Q: The target is Phage protein, from Sphingobacterium, and the binder is an antibody Fv with a heavy chain (H:) and a light chain (L:).
Target sequence: MKKQNSRILDLKEVGFTDLEGNFTAINFDQKDLGNTLFKNAQSIEMDAFAKAIHTDGKAELNEVVEGELISMVQHMYQHRVSQALIETIKKIK
Starting binder sequence: VH: QVQLLESGAELARPGASVKLSCKASGYTFTFFDIQWVRQRPGQGLEWIGAIDILDDDTRYSQKFKGKATLTADTSSSTASMQLSSLASEDSAVYYCARIGAFDHYWGQGTSVTVSS VL: DIQMTQSPSSLSASLGGKVTITCKANQDINKYVAWYQHKPGKGPRLLIYYSSLLASGISSRFSGSGSGRDYSFSISNLEPEDAATYYCLQLKYYPLTFGGGTKLEIK

A model of the two together, with the target as the first chain:
């Protein structure tokens, strides 16, 4: 039997981790991020993802959303903020 | 709503310095770089430089190294540009802007006039 | 540094017509191109971002296209208010670079 695990991006889990392993969460404006993703979405899957980010601050990833999301985020914020988000996305299996 | 509000017009003598300010509102100031752009009368748009506010790191167009100094104050959400050793060719309108892949916001412009 | 070669430097066109302006980058900038309208006494106004996406509140008479190194911007059904100078901007790499501009006159 094949098991299906939800891959969830939760904005509360995105932050900076220093070399000692100390985590500092980034305080995203989830509504602003959701609106930016929604305005610029190029797929139906990204539309749904954007709405969930806007409303819940978390959303399900799939391979379609992940690629589009990484591409959009790359230059969305200051480079360390964008990179923290991209690295979190890539860690979710 | 995102807004960039620039300081008022400046009149300066040759050799002086001026400091222009750009107050940001409606977003998390440290999440985005602030760009500075000028337009001299009858000329095109010129990129001056940018400040990475989170890391307090600056980049300058080669033309403006030594002319412009970019700073930011996170407590007041204000980016500033100091122009030094002013000459008549520095008379221009100066803009601050937040320029990302998907969202671009501009200040209204600050006129700097250098006259003897 | 990225060079943006914008053509033509000036245009004159009739009301109701269509114009096309191009920018060519000296290396791949992956659609990180914006198009701006600039009028004297006003700040630059974003028209097109990410090569082809229409900015909020901008008429669909404005359009953009392109990828890689080659980018185009068009205005259809020209109106008197379209008289302005237009710029491309690349924003993939620092330093950010503007094209040289295209002054559009409406006859």
């Amino acid at each position: 039997m094949k098991k299906q695990n939800s891959r969830i991006l939760d904005l509360k889990e995105v932050g900076f981790t220093d070399l000692e392993g100390n985590f500092t969460a980034i305080n995203f404006d989830q509504k602003d991020l959701g609106n930016t993703l929604f305005k610029n979405a190029q797929s139906i899957e990204m539309d749904a993802f954007a709405k969930a980010i806007h409303t819940d601050g978390k959303a399900e990833l799939n391979e379609v959303v992940e690629g589009e999301l990484i591409s959009m985020v790359q230059h969305m914020y200051q480079h360390r903020v964008s990179q923290a988000l991209i690295e979190t996305i890539k860690k979710i299996k | 709503q995102v807004q960039l509000l620039e300081s008022g017009a400046e009149l300066a003598r040759p050799g002086a310095s001026v400091k222009l300010s750009c107050k940001a509102s409606g977003y998390t100031f440290t999440f985005f770089d602030i760009q500075w752009v000028r337009q001299r009368p009858g000329q095109g748009l010129e990129w001056i430089g940018a400040i990475d506010i989170l890391d307090d790191d600056t980049r300058y167009s080669q033309k403006f190294k030594g002319k412009a100094t970019l700073t930011a104050d996170t407590s007041s959400s204000t980016a500033s540009m100091q122009l030094s050793s002013l000459a008549s060719e520095d008379s221009a309108v100066y803009y601050c802007a937040r320029i990302g892949a998907f969202d671009h916001y501009w200040g209204q412009g600050t006129s700097v006039t250098v006259s003897s | 540094d990225i060079q943006m070669t914008q053509s033509p430097s000036s245009l004159s066109a009739s009301l109701g017509g269509k114009v096309t302006i191009t920018c060519k980058a000296n290396q791949d900038i992956n659609k990180y191109v914006a198009w701006y309208q600039h009028k004297p006494g006003k700040g630059p106004r974003l028209l097109i971002y990410y090569s082809s996406l229409l900015a909020s509140g901008i008429s669909s008479r404005f359009s953009g296209s392109g990828s890689g190194r080659d980018y185009s911007f068009s205005i259809s059904n020209l109106e008197p208010e379209d008289a302005a100078t237009y710029y491309c901007l690349q924003l993939k790499y620092y330093p950010l670079t503007f094209g040289g501009g295209t002054k559009l006159e409406i006859k």
Every structure and every verdict on binding here is computed from a modelled interface, not measured. The first mutant combines H:T30S and H:D55Y. H:T30 only grazes the target's Q78, while H:D55 hydrogen-bonds to Q78 and forms a salt bridge with the target's R80. What happens?

A: Predicted binding is much weaker, so the parent sequence stays as it is. The model finds no reliable placement for the mutant, so there are no new contacts to read. A likely reason is charge: tyrosine cannot replace the negative group that pairs with R80. Because H:T30S changes at the same time, the blame cannot be assigned with certainty.

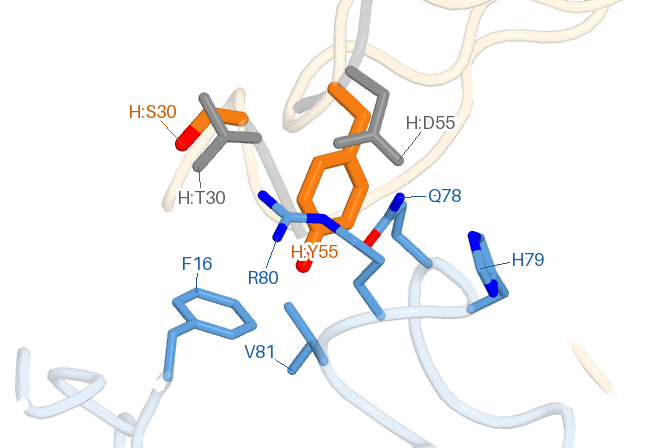
H:T30S and H:D55Y laid onto the parent's pose, with old side chains in gray, new ones in orange and the target's F16, Q78, H79, R80 and V81 in blue. In every panel, a dashed line is a polar contact in that particular model; the text counts only contacts that most of the models share.

Q: Next, H:D103W with L:Y49N. H:D103, in CDR-H3, makes a salt bridge with the target's K39. L:Y49 is a framework residue that lies against the target's N40 and hydrogen-bonds to it.

A: This double mutant is strongly disfavored by the calculation, and the parent sequence is kept. Again, the model gives no trustworthy pose. The pair removes both a negative charge facing a lysine and an aromatic ring facing N40, and either loss could plausibly hurt. The mutant does not separate them.

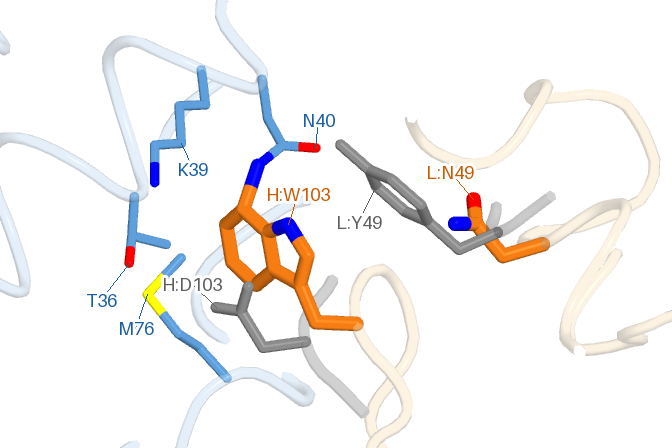
H:D103W and L:Y49N, shown with the target's T36, K39, N40 and M76.

Q: What if H:D55 becomes methionine, together with L:Y50L? The aspartate still has its hydrogen bond to Q78 and its salt bridge with R80. L:Y50, in CDR-L2, has no steady contact with the target.

A: The mutant underperforms in silico, by a clear margin though not as badly as the first two, and the parent sequence stands. No dependable contacts can be read from its model. Methionine is uncharged, so losing the pairing with R80 is a reasonable suspect, but L:Y50L may contribute too.

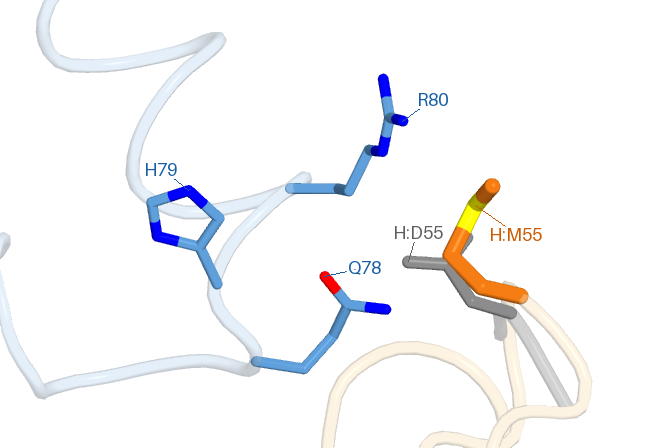
H:D55M beside the target's Q78, H79 and R80.

Q: Now a single mutation, L:Y49T. It replaces the tyrosine that contacts and hydrogen-bonds to the target's N40.

A: This mutant is predicted to bind far worse, and the parent sequence remains. Its pose is not reliable enough to show what threonine does. With only one mutation, though, the effect belongs to position 49. Threonine keeps a hydroxyl but has no ring and is much smaller, so the lost aromatic surface probably matters.

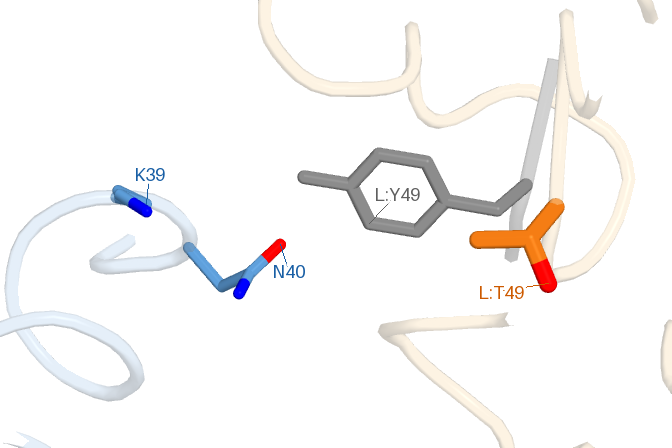
L:Y49T near the target's K39 and N40.

Q: L:L53R is also a single mutation. L:L53 sits in CDR-L2 and makes only slight contact with N40 of the target.

A: Predicted binding is improved, and arginine at L:53 enters the parent sequence. L:R53 now lies against N40 and hydrogen-bonds to both its side chain and its backbone. A long, polar side chain probably suits this polar residue better than a greasy leucine that hardly meets it.

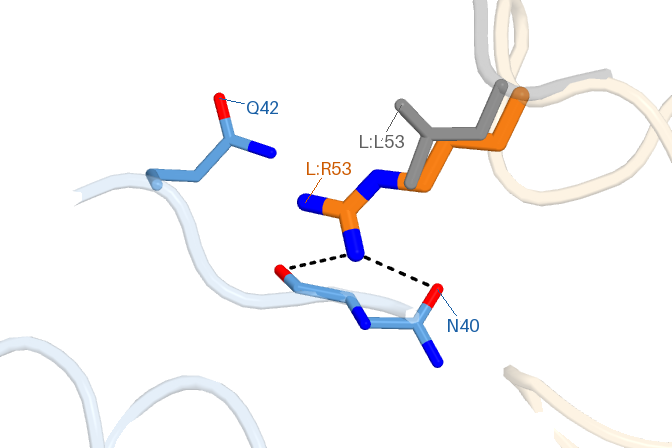
L:L53R with the target's N40 and Q42.

Q: With L:R53 in the parent sequence, the next mutation is H:F102R in CDR-H3. H:F102 rests against the target's N40 and M72.

A: The calculation disfavors this one heavily, so phenylalanine stays. The model offers no dependable pose for the arginine. The simplest inference is that a charged side chain is a poor substitute for an aromatic one beside the hydrophobic M72.

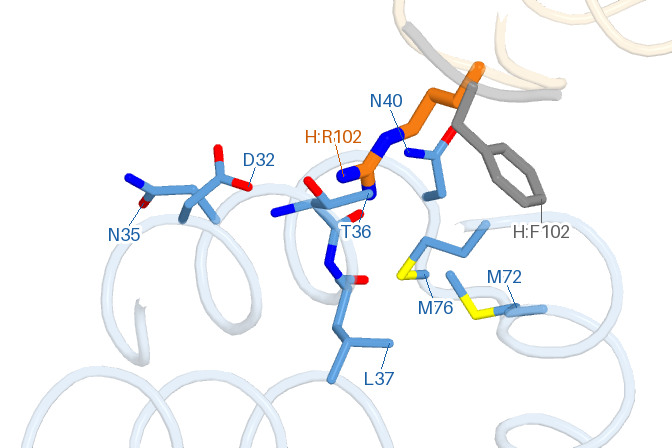
H:F102R laid onto the parent's pose, with the target's D32, N35, T36, L37, N40, M72 and M76.

Q: Two aromatic residues change next: H:F32E and L:Y32S. H:F32 touches the target's Y77, and L:Y32 touches its H75.

A: Predicted binding is greatly reduced, and both aromatics remain in the parent sequence. Neither new residue has a pose worth interpreting. The mutant swaps a ring for a negative charge on one chain and a ring for a very small side chain on the other. Loss of contact surface is a fair guess, but the two effects cannot be told apart.

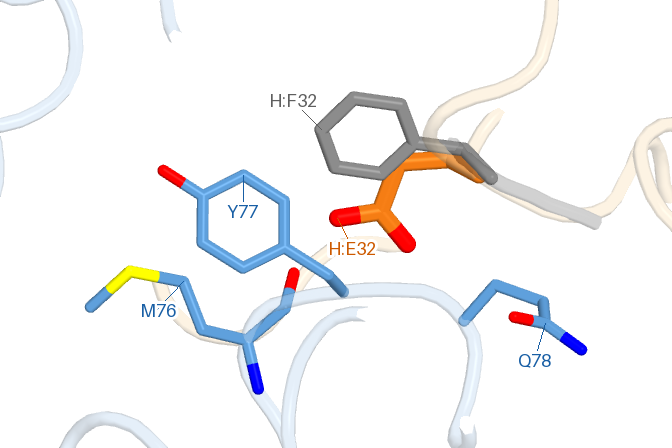
H:F32E laid onto the parent's pose beside the target's M76, Y77 and Q78.

Q: Consider H:G100N, in CDR-H3. Glycine has no side chain, and here it has no steady contact with the target.

A: This mutant outperforms the parent sequence in silico, so H:N100 is carried forward. The asparagine's side chain hydrogen-bonds to the backbone of the target's M76 and also touches that residue. Its neighbor H:A101 loses its contact with H75 in the model. The gain probably comes from placing a polar side chain where there was none.

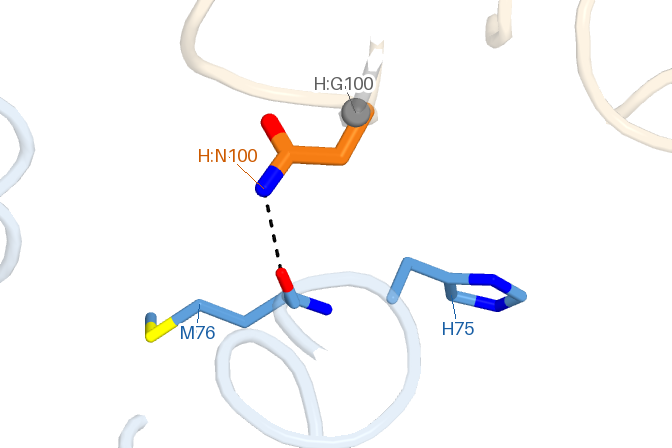
H:G100N with the target's H75 and M76.

Q: The two position 32s return, this time as H:F32Y and L:Y32L. In the current parent, H:F32 touches the target's Y77, while L:Y32 both touches and hydrogen-bonds to H75.

A: The mutant is favored by the calculation, and both mutations join the parent sequence. H:Y32 still meets Y77. L:L32 still touches H75 but gives up the hydrogen bond, and H:A101 regains its contact with H75. Both replacements keep a sizeable hydrophobic surface, which may be why they are tolerated. The contacts do not show which mutation brings the improvement.

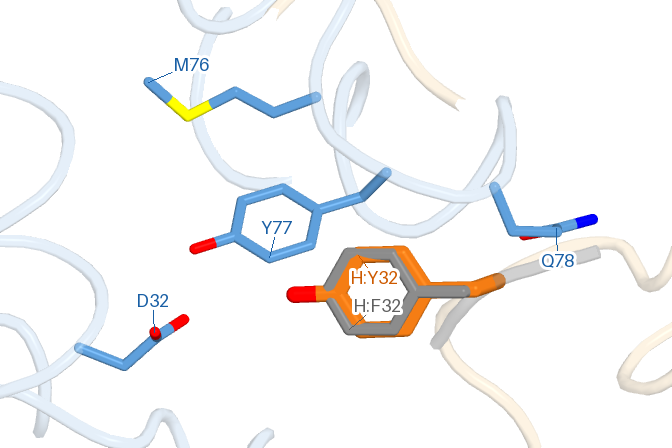
H:F32Y near the target's D32, M76, Y77 and Q78.

Q: On that new parent, take H:F31S with L:R53M. H:F31 covers the target's I26, N27, F28, Y77 and V81, and its backbone hydrogen-bonds to the backbone of Q78. L:R53 hydrogen-bonds to N40.

A: Predicted binding is far weaker, and neither mutation is kept. H:S31 retains the backbone link to Q78 but loses the broad side-chain contact. L:M53 only brushes K39 and N40. Elsewhere, H:T28 gains a hydrogen bond to the backbone of N27, while H:D55 loses one to H79. Serine is probably too small to replace what phenylalanine covers, though L:R53M may share the blame.

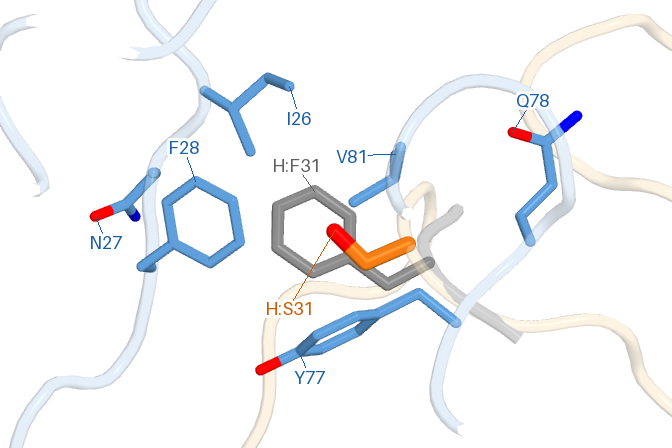
H:F31S with the target's I26, N27, F28, Y77, Q78 and V81.

Q: A triple mutant follows: H:F31L, H:L54Y and L:Y49D. H:F31 has the wide contacts just described, H:L54 lies against the target's Q78 and R80, and L:Y49 still contacts and hydrogen-bonds to N40.

A: This is another large predicted loss, and the parent sequence is unchanged. The model gives no confident contacts for any of the three. L:Y49D removes the same ring whose loss already looks costly in L:Y49T, so it is a plausible contributor. The effects of H:F31L and H:L54Y remain unknown.

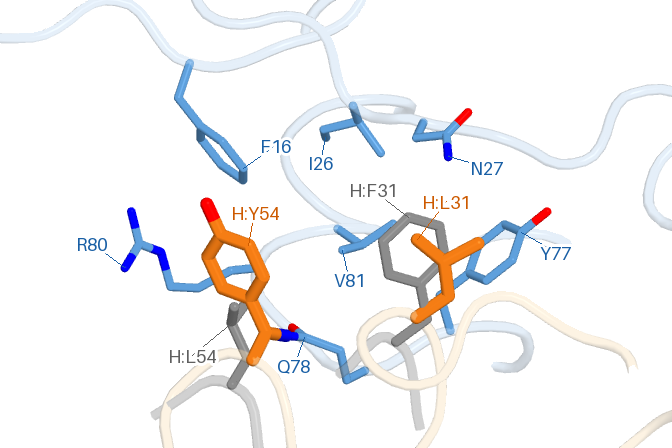
H:F31L and H:L54Y near the target's F16, I26, N27, Y77, Q78, R80 and V81.

Q: Another triple: H:F31N, H:D33S and L:L96W. H:F31 still covers that patch from I26 to V81. H:D33 merely skims Q78, and L:L96, in CDR-L3, has no steady contact.

A: This mutant is predicted to bind better, and all three mutations enter the parent sequence. The side chain of H:N31 hydrogen-bonds to the backbone of N27, the backbone link to Q78 persists, and contact with V81 remains. H:T28 also bonds to the N27 backbone, and the backbones of H:I53 and H:L54 now bond to Q78. In exchange, H:D52 and H:D55 lose their hydrogen bonds to Q78. H:S33 still only skims Q78, and L:W96 touches nothing steadily. New polar contacts may offset the lost phenylalanine surface, but no single mutation earns the credit.

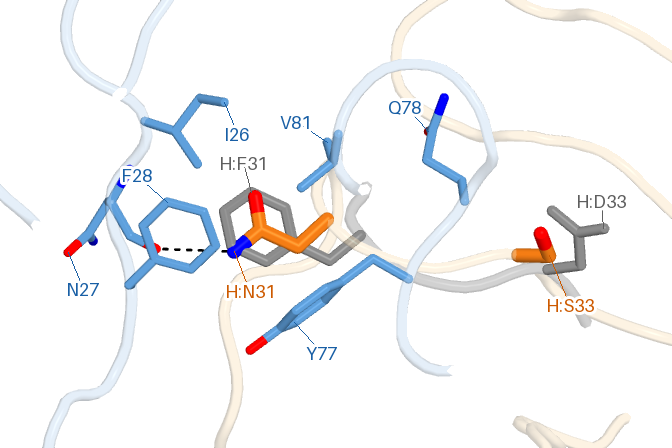
H:F31N and H:D33S with the target's I26, N27, F28, Y77, Q78 and V81.

Q: From this parent, try L:S56Y. The serine, in CDR-L2, makes marginal contact with the target's K39.

A: Predicted binding is essentially unchanged, so serine stays. The tyrosine has no steady contact with the target, which fits the flat result: the added ring finds nothing to hold.

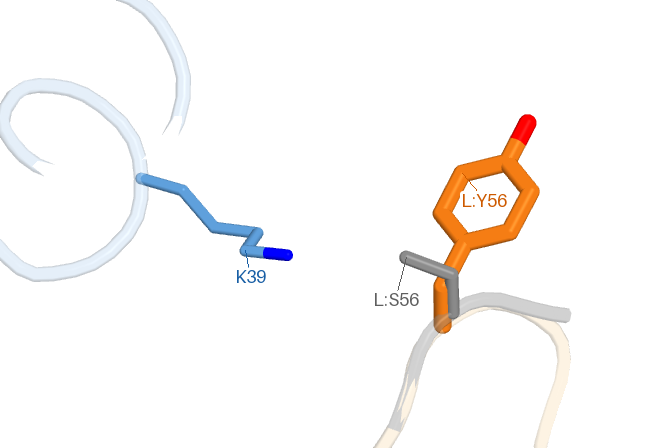
L:S56Y near the target's K39.

Q: And H:L54W? In the current parent, H:L54 lies against the target's F16 and R80, and its backbone hydrogen-bonds to Q78.

A: The calculation sees no real difference, and leucine is retained. H:W54 keeps F16 and the backbone bond, trades R80 for T24 and I26, and accompanies new hydrogen bonds from H:Y32 to D32 and from H:D55 to Q78. The salt bridge between H:D103 and K39 disappears from the model. These gains and losses may roughly cancel.

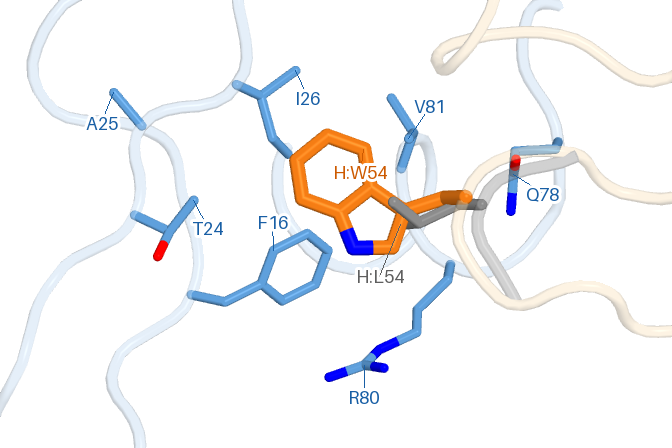
H:L54W with the target's F16, T24, A25, I26, Q78, R80 and V81.

Q: L:R53P revisits the arginine that hydrogen-bonds to N40.

A: Swapping it for proline leaves predicted binding about the same, and arginine stays. L:P53 has no steady contact, and the H:D103 salt bridge with K39 is also missing. The contacts alone do not explain why losing both costs so little. Arginine's benefit over leucine, seen in an earlier parent, may depend on the surrounding sequence.

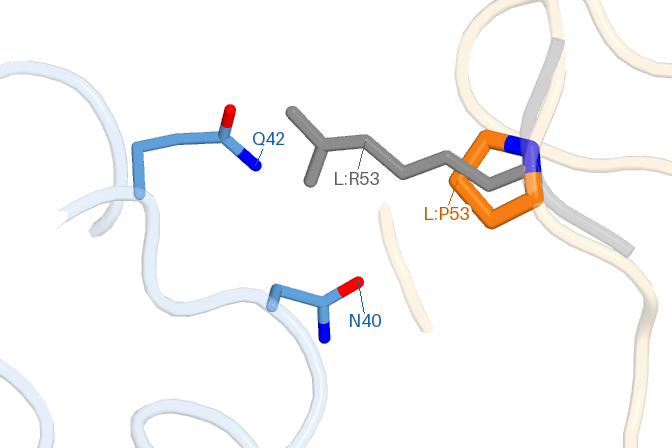
L:R53P with the target's N40 and Q42.

Q: Next is H:I53T, in CDR-H2. The isoleucine's backbone hydrogen-bonds to Q78.

A: No meaningful change is predicted, so isoleucine remains. H:T53 keeps the backbone bond and adds a side-chain hydrogen bond to Q78. The backbones of H:T30 and H:Y32 also bond to Q78, while the H:D103 salt bridge drops out. Q78 is already well served by hydrogen bonds, so another may add little.

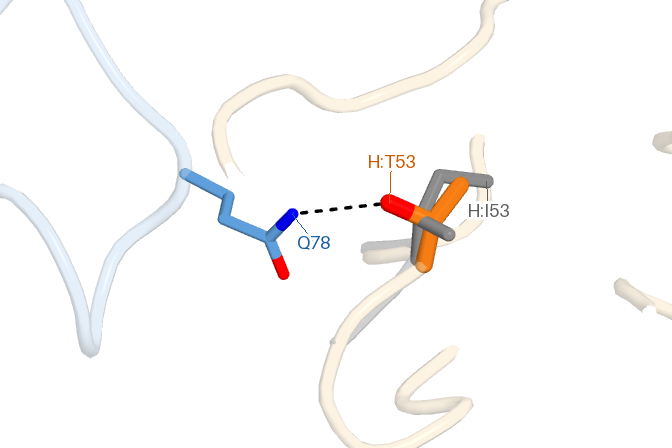
H:I53T beside the target's Q78.

Q: What about H:N31F, H:I53H and H:L54Q together? H:N31 bonds to the N27 backbone and touches V81, and its backbone pairs with that of Q78. The backbones of H:I53 and H:L54 also bond to Q78, and H:L54 touches F16 and R80.

A: Predicted binding is plainly reduced, and the parent sequence holds. H:F31 regains I26, F28 and Y77, but the N27 bonds from positions 31 and 28 are gone. H:H53 keeps its backbone bond, as does H:Q54, which loses contact with R80. New hydrogen bonds from H:T30, H:Y32 and H:D52 do not rescue the prediction. The lost N27 bonds may matter, but three mutations change at once.

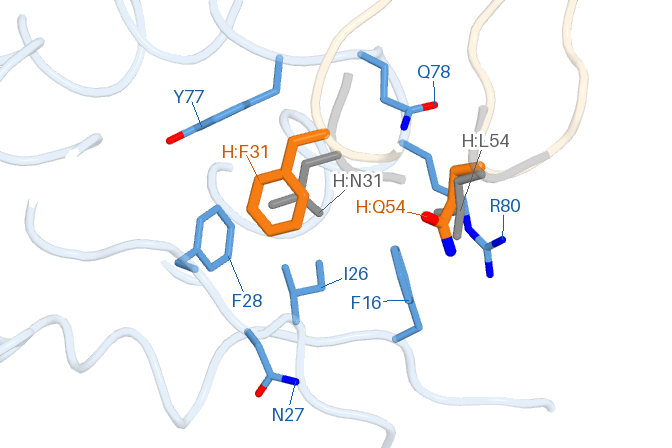
H:N31F and H:L54Q with the target's F16, I26, N27, F28, Y77, Q78 and R80.

Q: The last mutation is H:F102Y. H:F102 now touches the target's T36, N40, M72 and M76.

A: Predicted binding is unchanged, and phenylalanine stays. H:Y102 keeps all four contacts and adds H75, while the H:D103 salt bridge with K39 is lost from the model. Keeping the aromatic ring probably explains why tyrosine is tolerated here.

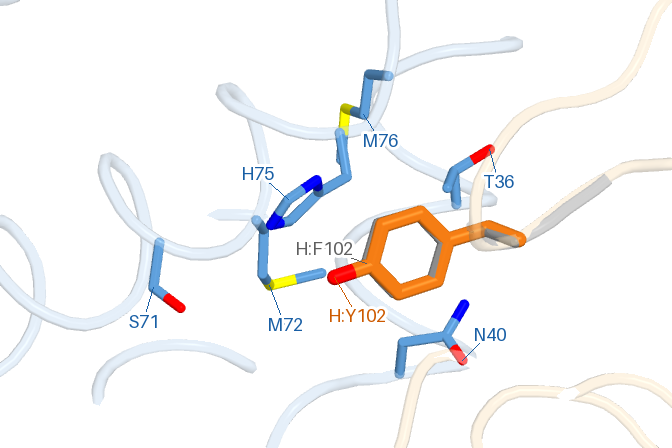
H:F102Y near the target's T36, N40, S71, M72, H75 and M76.

Q: Which sequence is the overall best, then?

A: It is the parent sequence that has stood since the H:F31N, H:D33S and L:L96W mutant. It also carries L:L53R, H:G100N, H:F32Y and L:Y32L, and its predicted binding is much stronger than the starting design's.
Final binder sequence: VH: QVQLLESGAELARPGASVKLSCKASGYTFTNYSIQWVRQRPGQGLEWIGAIDILDDDTRYSQKFKGKATLTADTSSSTASMQLSSLASEDSAVYYCARINAFDHYWGQGTSVTVSS VL: DIQMTQSPSSLSASLGGKVTITCKANQDINKLVAWYQHKPGKGPRLLIYYSSRLASGISSRFSGSGSGRDYSFSISNLEPEDAATYYCLQLKYYPWTFGGGTKLEIK

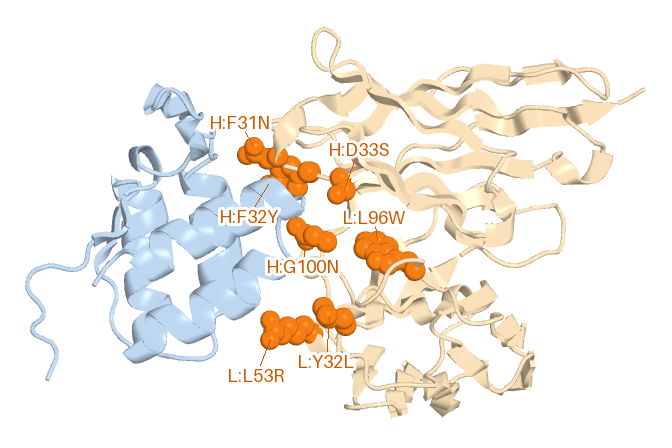
The whole final complex, with the target in pale blue, the binder in pale orange and the side chains that differ from the start as orange spheres.

Q: What does this target want from a binder?

A: The predictions favor an aromatic side chain at H:102, against T36, N40, M72 and M76: phenylalanine and tyrosine score alike, and arginine fares far worse. They also favor keeping tyrosine at L:49 against N40, since threonine alone is very costly and both multiple mutants that change it lose heavily.

At H:100, a side chain that can hydrogen-bond to the M76 backbone is preferred to bare glycine. At H:31, asparagine reaching the N27 backbone belongs to the best sequence, but every test there includes other mutations. The same caution applies to the pair at position 32, where tyrosine on H: and leucine on L: do well together, and glutamate with serine does badly.

Keeping aspartate at H:55, near R80, is prudent, although neither replacement is tested alone. The H:D103 salt bridge with K39 is less clear: it vanishes from several models without a predicted penalty, yet H:D103W appears in a mutant that fares very poorly. H:54 accepts leucine or tryptophan, and H:53 accepts isoleucine or threonine. At L:53, arginine improves on leucine in one parent, but proline matches it in a later one.

What to avoid, then, is charge in place of the H:102 ring, loss of the L:49 ring and, more tentatively, loss of the negative charge at H:55. Extra bulk where it finds no partner, as with L:S56Y, is predicted to gain nothing.